The binder covers an exposed strand edge and the neighbouring helices of a fluoroacetyl-CoA-specific thioesterase-like domain-containing protein from Eubacteriales. The starting design, a 65-residue minibinder, lays its first strand along that edge and rests a helix beside it. All structures and outcomes described here are computational predictions, not measurements.

Target sequence: MEPGMTHTMSMTVEPQMTASSMKSGALAVFATPIMIAMMENVCMECVAPSLPEGQSTVGTLVNVTHEAPTPVGAEVRFSCTLREVDRRRLVFDVVAEDGMGVIGRGIHERFIVDSEKFEQKCRERGM

Starting design: DDEEEFEVEVRVQVRVPDPDGDGEDRVLSRSSRLRFRGSPDDDDALLRAALAFELAKARVLLALS

Backbone model:
Amino acid sequence: MEPGMTHTMSMTVEPQMTASSMKSGALAVFATPIMIAMMENVCMECVAPSLPEGQSTVGTLVNVTHEAPTPVGAEVRFSCTLREVDRRRLVFDVVAEDGMGVIGRGIHERFIVDSEKFEQKCRERGM
Amino acid sequence: DDEEEFEVEVRVQVRVPDPDGDGEDRVLSRSSRLRFRGSPDDDDALLRAALAFELAKARVLLALS
């Protein structure tokens, strides 16, 4: 795993993914919460193949803009670049684009965790 | 004291286009930023940071809706 790694994924905006359908706004356009979730997902998938079995990542920072509306039926492409690796901390640049250009961009940070240990500590916190 | 800190941040800006296409766009912005003391090698501190991030994200996105 090293800085400069990239990943890309695409989706089509479905009716249930709009701001009005998510109750996150009144408009029938691609919802900001979905854009952010996909930005997180592309970063997670970027590094997952480079992690040992039993490791995953959790998010700790997102600093993004949603810059343009995208209608139902349009394709959105999500891309990230792993900018920095600092022990367990990973820093990504992330971009979302539709057919008209960039619709969102920013920075996302994730930390590498041992999946079983992390889930166990979550259960113990509840006790 | 040289204990490290985790930074948890959610900042989202949404550009709202003018409906008529001839005015200025508006920018809606919400953010939440918290710092937690702990080493990145400390799984308990990291768990607290990760949970705080999910809550901050939910709060910021609801405030923008």
């Amino acid at each position: 795993m090293e800085p400069g790694m990239t990943h890309t994924m695409s989706m089509t905006v479905e009716p249930q993914m709009t701001a009005s359908s998510m109750k996150s706004g009144a408009l029938a356009v691609f919802a900001t919460p979905i854009m952010i979730a996909m930005m997180e997902n592309v970063c997670m998938e970027c590094v997952a193949p480079s992690l040992p079995e039993g490791q995953s990542t959790v998010g700790t920072l997102v600093n993004v803009t949603h810059e343009a509306p995208t209608p139902v039926g349009a394709e959105v492409r999500f891309s990230c670049t792993l900018r920095e690796v600092d022990r367990r901390r990973l820093v990504f640049d992330v971009v979302a684009e539709d057919g008209m250009g960039v619709i969102g961009r920013g920075i996302h940070e994730r930390f590498i965790v041992d999946s079983e240990k992390f889930e166990q500590k979550c259960r113990e916190r509840g006790m | 004291d040289d204990e490290e800190e985790f930074e948890v941040e959610v900042r989202v800006q949404v550009r709202v286009p003018d409906p008529d296409g001839d005015g200025e766009d508006r920018v809606l912005s919400r953010s939440s930023r918290l710092r937690f003391r702990g080493s990145p090698d400390d799984d308990d501190a990291l768990l607290r940071a990760a949970l705080a991030f999910e809550l901050a994200k939910a709060r910021v996105l609801l405030a923008l809706s």

At the start, binder E9, R11, Q13 and R15 form backbone hydrogen bonds along target T60 to H66. On the binder helix, L46 and L47 meet the hydrophobic patch around target F111, V113 and F118, F53 lies over target G59 to V62, and K57 forms a salt bridge with target E40. Mutations always refer to the binder, and each variant is compared with the working design, the best so far.

## Variant 1

V8I+Q13R outperforms the starting design in silico. Both mutations lie in the binder's first strand. The larger I8 rests against target T60, which valine only grazed, while R13 keeps glutamine's backbone bonds to target V64 and H66 and its contact with T65. Fuller packing at position 8 may help, although neither mutation is tested alone. This variant becomes the working design.

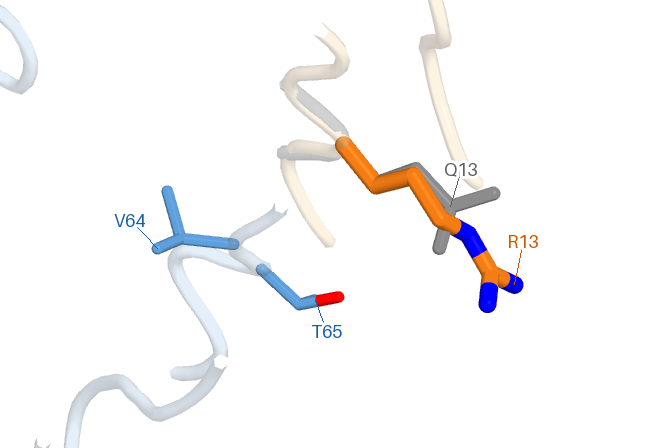
Q13R beside target V64 and T65, with the old side chain gray, the new one orange and target residues blue. Each close-up shows one of several predicted models, with close polar atoms joined by dashes; only those that persist from model to model count as bonds in the text.

## Variant 2

P19F+A52L is predicted to weaken binding. Neither loop position 19 nor helix position 52 makes lasting contact with the target, before or after, so the contacts do not explain the decline. Both mutations are dropped.

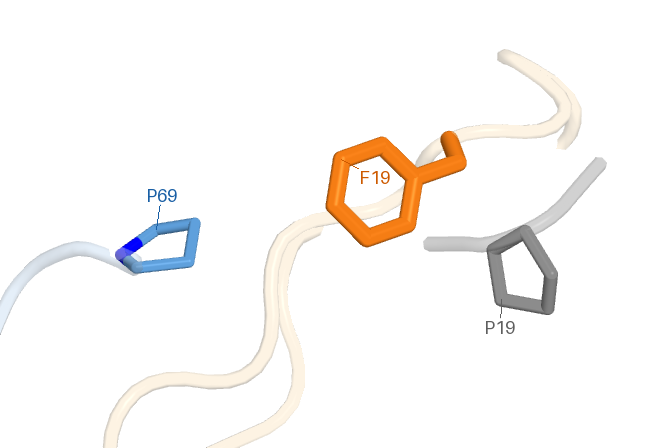
P19F near target P69, with the old binder superimposed on the new pose.

## Variant 3

With E3I+R15E+P19F, the modelled interaction gets much weaker. I3 stays clear of the target, while F19 now lies along target H66 to P69. The strand pairing slips: E15 adds a backbone bond to target V64, R11 bonds to target T60, and E9 loses its backbone bonds. Binder E4 also loses its salt bridge to target R87. The new loop contacts evidently do not offset the other changes, and the working design stays.

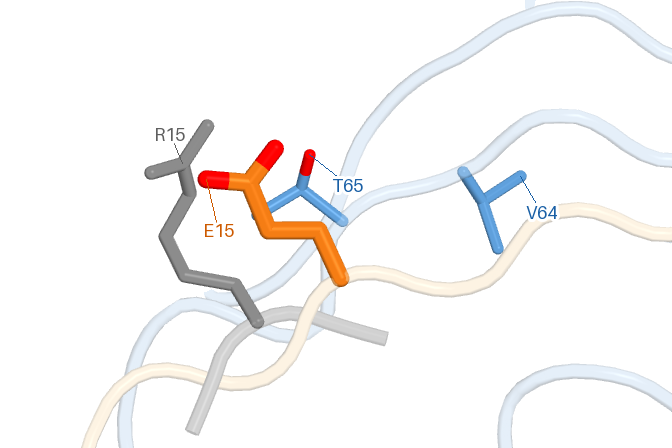
R15E with target V64 and T65, the old binder overlaid on the new pose.

## Variant 4

E9R+L47I+L61F is predicted to destabilize the complex severely and is discarded. R9 retains the backbone bonds to target T60 and V62, and I47 still meets target F118 and K121. Near the helix end, binder F61 reaches target I36 as well as P33. With the contacts preserved or extended, they offer no clear reason for so large a loss.

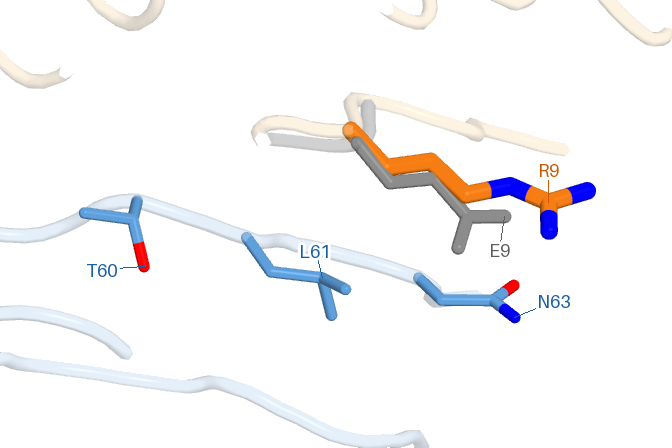
E9R alongside target T60, L61 and N63.

## Variant 5

F53Y+S65Q is predicted to be tolerated, with no real gain. Tyrosine keeps the aromatic ring over target G59 to V62, and its hydroxyl hydrogen-bonds to target E40. At the binder's C-terminus, the longer Q65 bonds to the backbone of target K23 and touches S24. These exposed polar bonds may do little more than replace bonds to water. Neither mutation is kept.

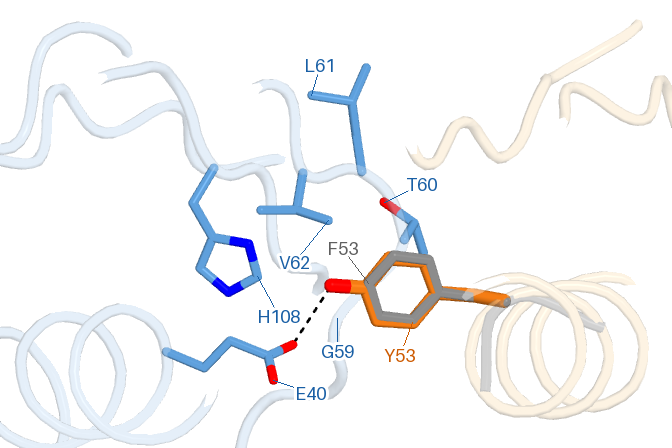
F53Y among target E40, G59 to V62 and H108.

## Variant 6

R13Q+A52R+F53L underperforms by a wide margin in silico and is set aside. Q13 keeps its backbone bond to target V64 but loses H66 and T65, and R52 does not engage the target. L53 still covers target G59 to L61 but no longer reaches V62, while binder E9 loses its bond to target T60. Leucine may fill this site less well than a flat ring, loosening the adjacent strand pairing.

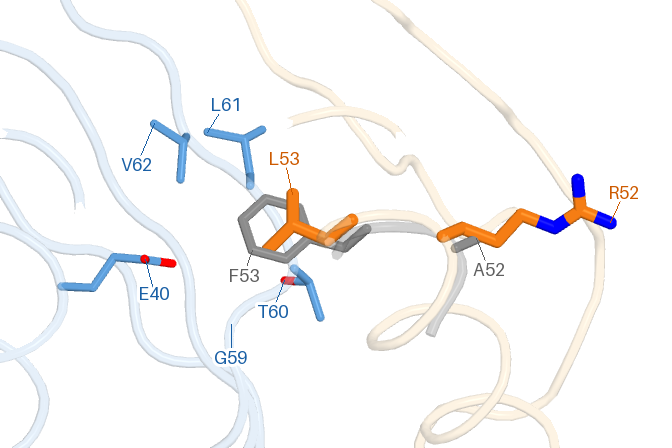
F53L and A52R, shown with target E40 and G59 to V62.

## Variant 7

V16R+P17A+L46Y is predicted to strengthen binding and becomes the working design. The pose shifts, and the strand pairing moves by two residues: R11 now bonds to target T60 and V62, R13 to V62 and V64, and R15 to V64 and H66. A17, where proline had no stable contact, forms a backbone bond with target H66 and touches E67. R16 only brushes the target. Y46 lies against target R88 and F111, whereas leucine met F111, V113 and F118.

Alanine has the backbone NH that proline lacks, which plausibly lets the pairing extend, and tyrosine suits stacking against arginine and phenylalanine. A similar slip accompanied the loss in variant 3, so the new register alone is unlikely to explain the gain. The share of each mutation is unresolved.

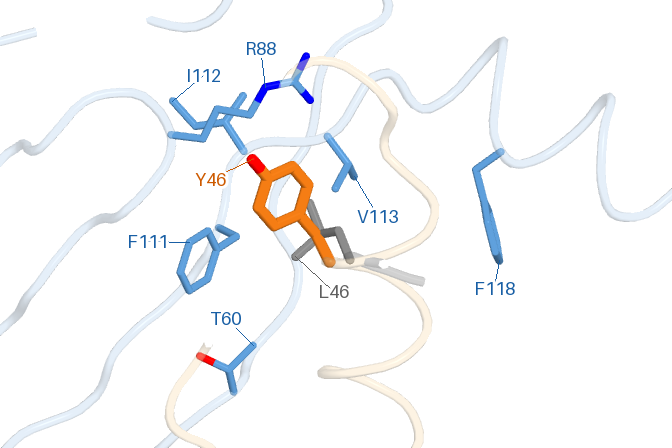
L46Y with target T60, R88, F111 to V113 and F118.

## Variant 8

D2A+P19F+F53Y leaves predicted binding essentially unchanged. Position 2 remains away from the interface. F19 trades proline's contact with target L27 for the stretch from H66 to P69, and Y53 again hydrogen-bonds to target E40, while binder L47 loses target V113. The gains and losses may cancel, and the working design is retained.

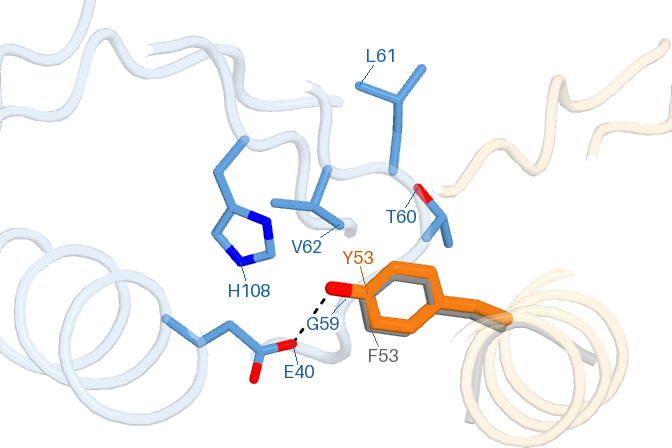
F53Y in relation to target E40, G59 to V62 and H108.

## Variant 9

R11I+F53N is predicted to be highly damaging, and no reliable binding arrangement emerges. R11 had paired with target T60 and V62, and F53 had covered the same segment. Isoleucine can still form backbone bonds, whereas small, polar asparagine cannot replace a broad hydrophobic ring. Position 53 is therefore the likelier cause, though not an isolated one. The variant is rejected.

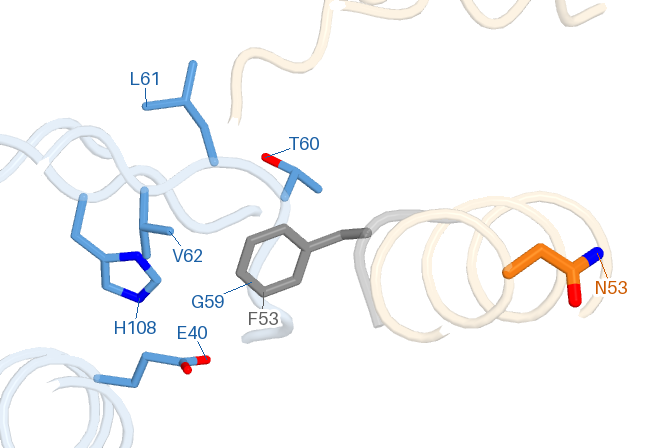
F53N superimposed on the earlier design's pose, with target E40, G59 to V62 and H108.

## Variant 10

The modelled interaction gets weaker with R13Q+Y46L, so both reversions are dropped. Q13 reproduces arginine's backbone bonds to target V62 and V64 and its hydrogen bond to N63. L46 touches target F111 and V113 but not R88, and nearby binder D43 loses its contact with target V113 and its bond to the D114 backbone. Since position 13 keeps its contacts, the pattern suggests that tyrosine helps seat the start of the helix.

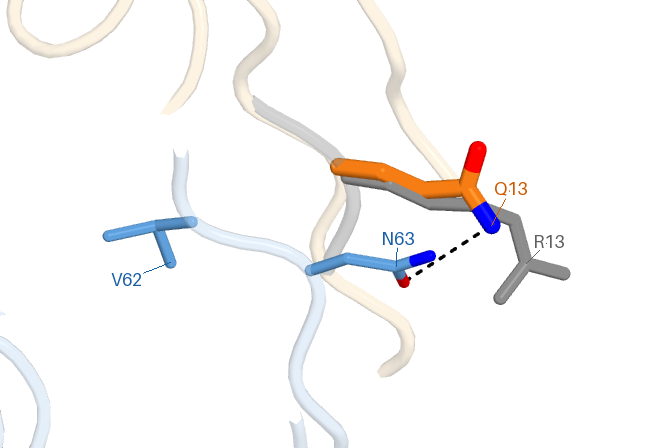
R13Q next to target V62 and N63.

## Variant 11

R15E+P19F+S65Q performs on a par with the working design in silico and is not adopted. Despite the charge reversal, E15 preserves the backbone bonds to target V64 and H66, consistent with a mainly backbone role here. F19 moves from target L27 to H66 through P69, and Q65 bonds to the target K23 backbone. R15E and P19F also appeared in variant 3, so that loss may reflect E3I or the earlier background.

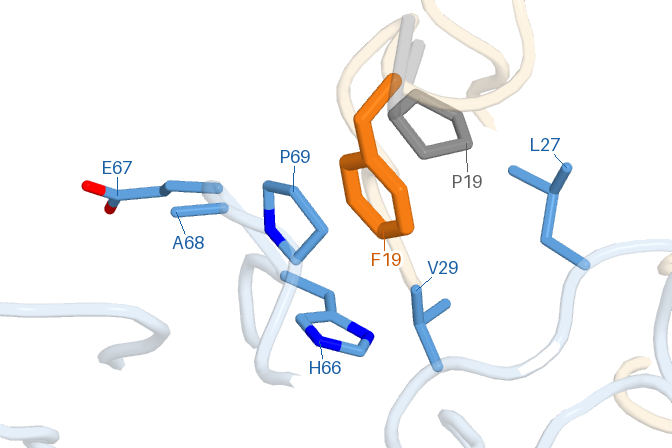
P19F with target L27, V29 and H66 to P69.

## Variant 12

P19F+F53Y is predicted to be neutral. As in variant 8, F19 lies along target H66 to P69, Y53 bonds to target E40, and binder L47 loses target V113. The matching result implies that D2A mattered little there. The working design is unchanged.

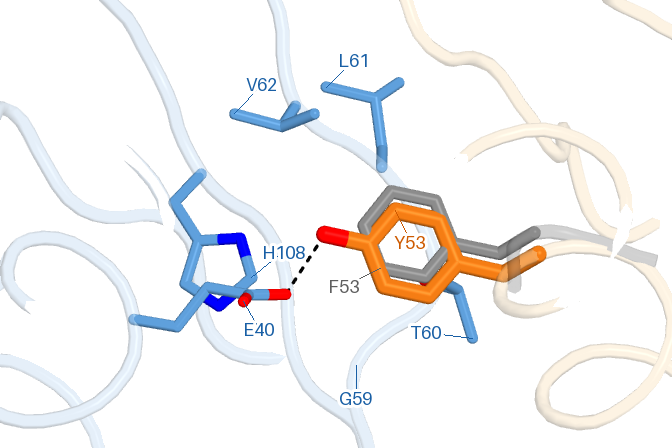
F53Y against target E40, G59 to V62 and H108.

## Variant 13

For P19F+D44E, the modelled interaction is about as strong as before. F19 makes the same exchange of loop contacts. D44, early in the helix, only skimmed target K121, and the longer glutamate finds no regular partner. Binder L47 loses target V113 and F118, apparently at little net cost. Neither mutation is carried forward.

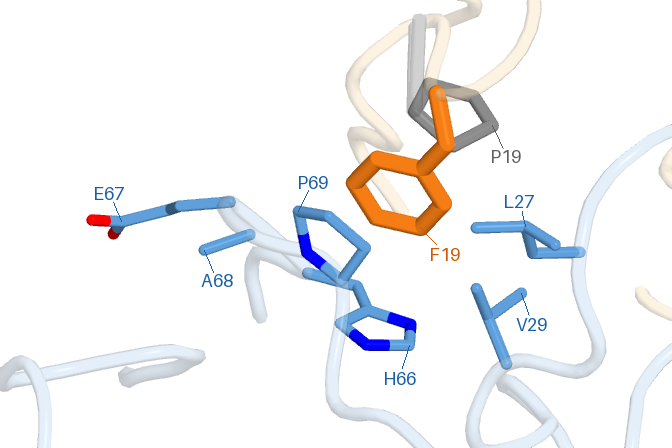
P19F beside target L27, V29 and H66 to P69.

## Variant 14

A17P+F53L is predicted to weaken binding drastically, leaving the binder without a dependable placement. Proline removes the backbone NH at a position that paired with target H66, and leucine removes the ring that spanned target E40 and G59 to V62. Either could contribute, and the working design keeps A17 and F53.

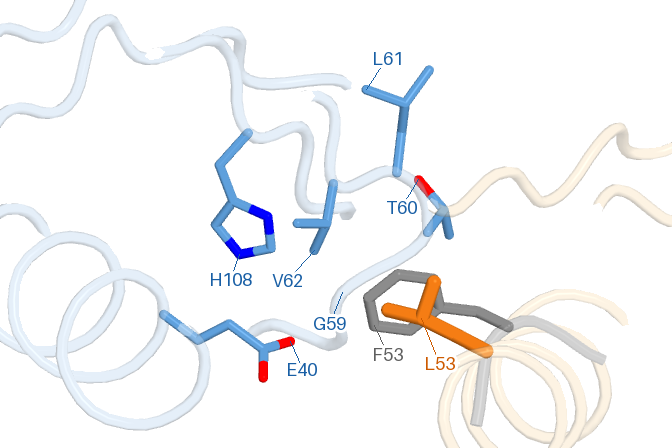
F53L with target E40, G59 to V62 and H108.

## Variant 15

R11N+R13L+L61A underperforms in silico and is not kept. N11 and L13 maintain the backbone pairing, but leucine cannot make arginine's hydrogen bond to target N63. Binder A61 still touches target P33 with a smaller side chain, and binder V14 loses target I36. The missing polar bond and thinner hydrophobic packing are both plausible causes.

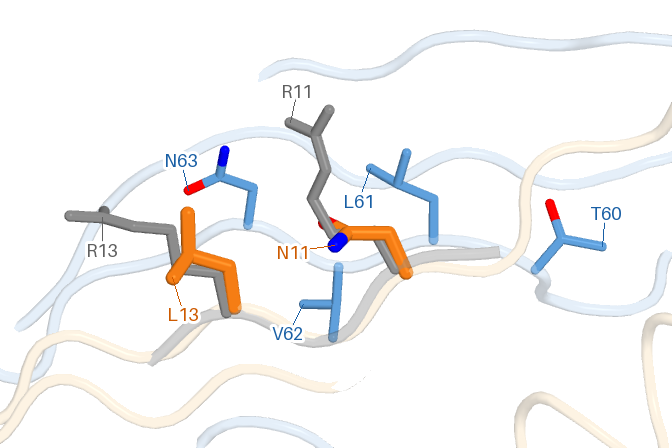
R11N and R13L along target T60 to N63.

## Variant 16

V10I+D42R+A50L is predicted to destabilize the complex greatly, and no trustworthy pose is obtained. V10 made only marginal contact with target T60. D42 formed a salt bridge with target K121, which arginine would replace with like-charge repulsion. A50 sat against target V58, where leucine may be too bulky. These effects cannot be separated, and the variant is discarded.

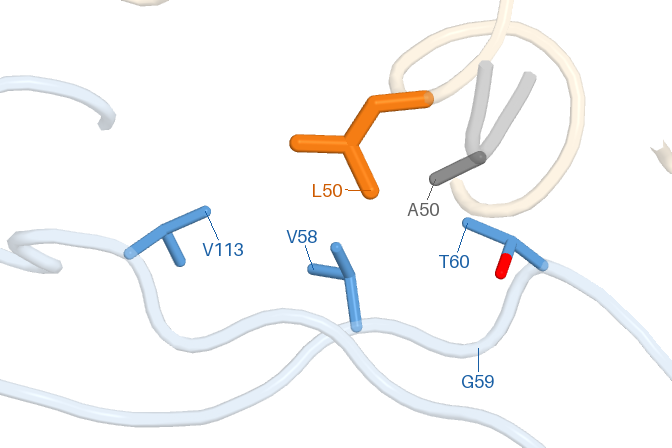
A50L overlaid on the earlier design's pose, with target V58 to T60 and V113.

## Variant 17

V12P+D44K+F53G is predicted to be severely damaging, again without a well-defined complex. Proline replaces a valine that touched target V62 and probably distorts the pairing strand. K44 puts positive charge near target K121. Glycine strips away the side chain at position 53 and may also loosen the helix. None of the three is retained.

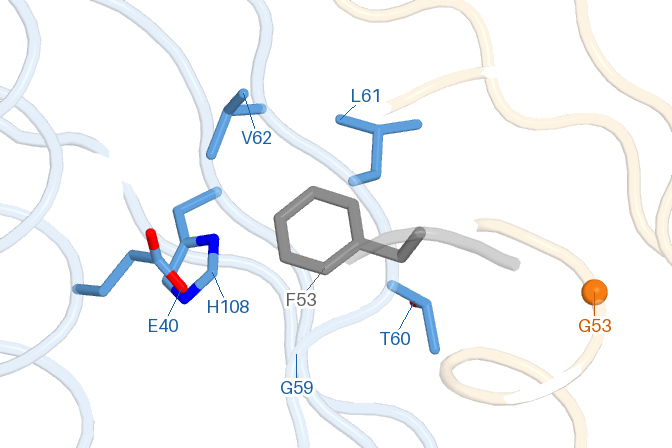
F53G placed on the earlier design's pose, with target E40, G59 to V62 and H108.

## What the predictions favor

The best design overall is variant 7, which carries V8I+Q13R+V16R+P17A+L46Y. It far outperforms the starting design in silico, and its interface is modelled with confidence.

Final design: DDEEEFEIEVRVRVRRADPDGDGEDRVLSRSSRLRFRGSPDDDDAYLRAALAFELAKARVLLALS

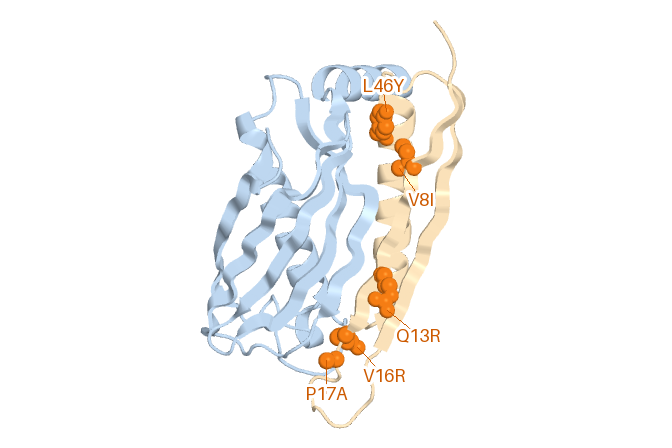
The whole final complex, with the target pale blue, the binder pale orange and side chains that differ from the start as orange spheres.

The predictions favor an uninterrupted binder strand that pairs with target T60 to H66 through positions 11, 13, 15 and 17. These bonds come from the backbone and survive several side-chain changes, although a polar residue at 13 can also bond to target N63. Proline is best avoided at 12 and 17.

On the helix, the predictions favor an aromatic ring at 53 over target G59 to V62. Phenylalanine and tyrosine both serve, while every variant with leucine, asparagine or glycine there fares far worse, always alongside other mutations. The preferred arrangement also has tyrosine at 46 against target R88 and F111, a small residue at 50 facing target V58, acidic residues at 42 and 43 for target K121 and R88, and lysine at 57 for target E40. Bulk at 50 and positive charge near target K121 appear risky, and added contacts from positions 19 and 65 bring no predicted gain in the combinations tried.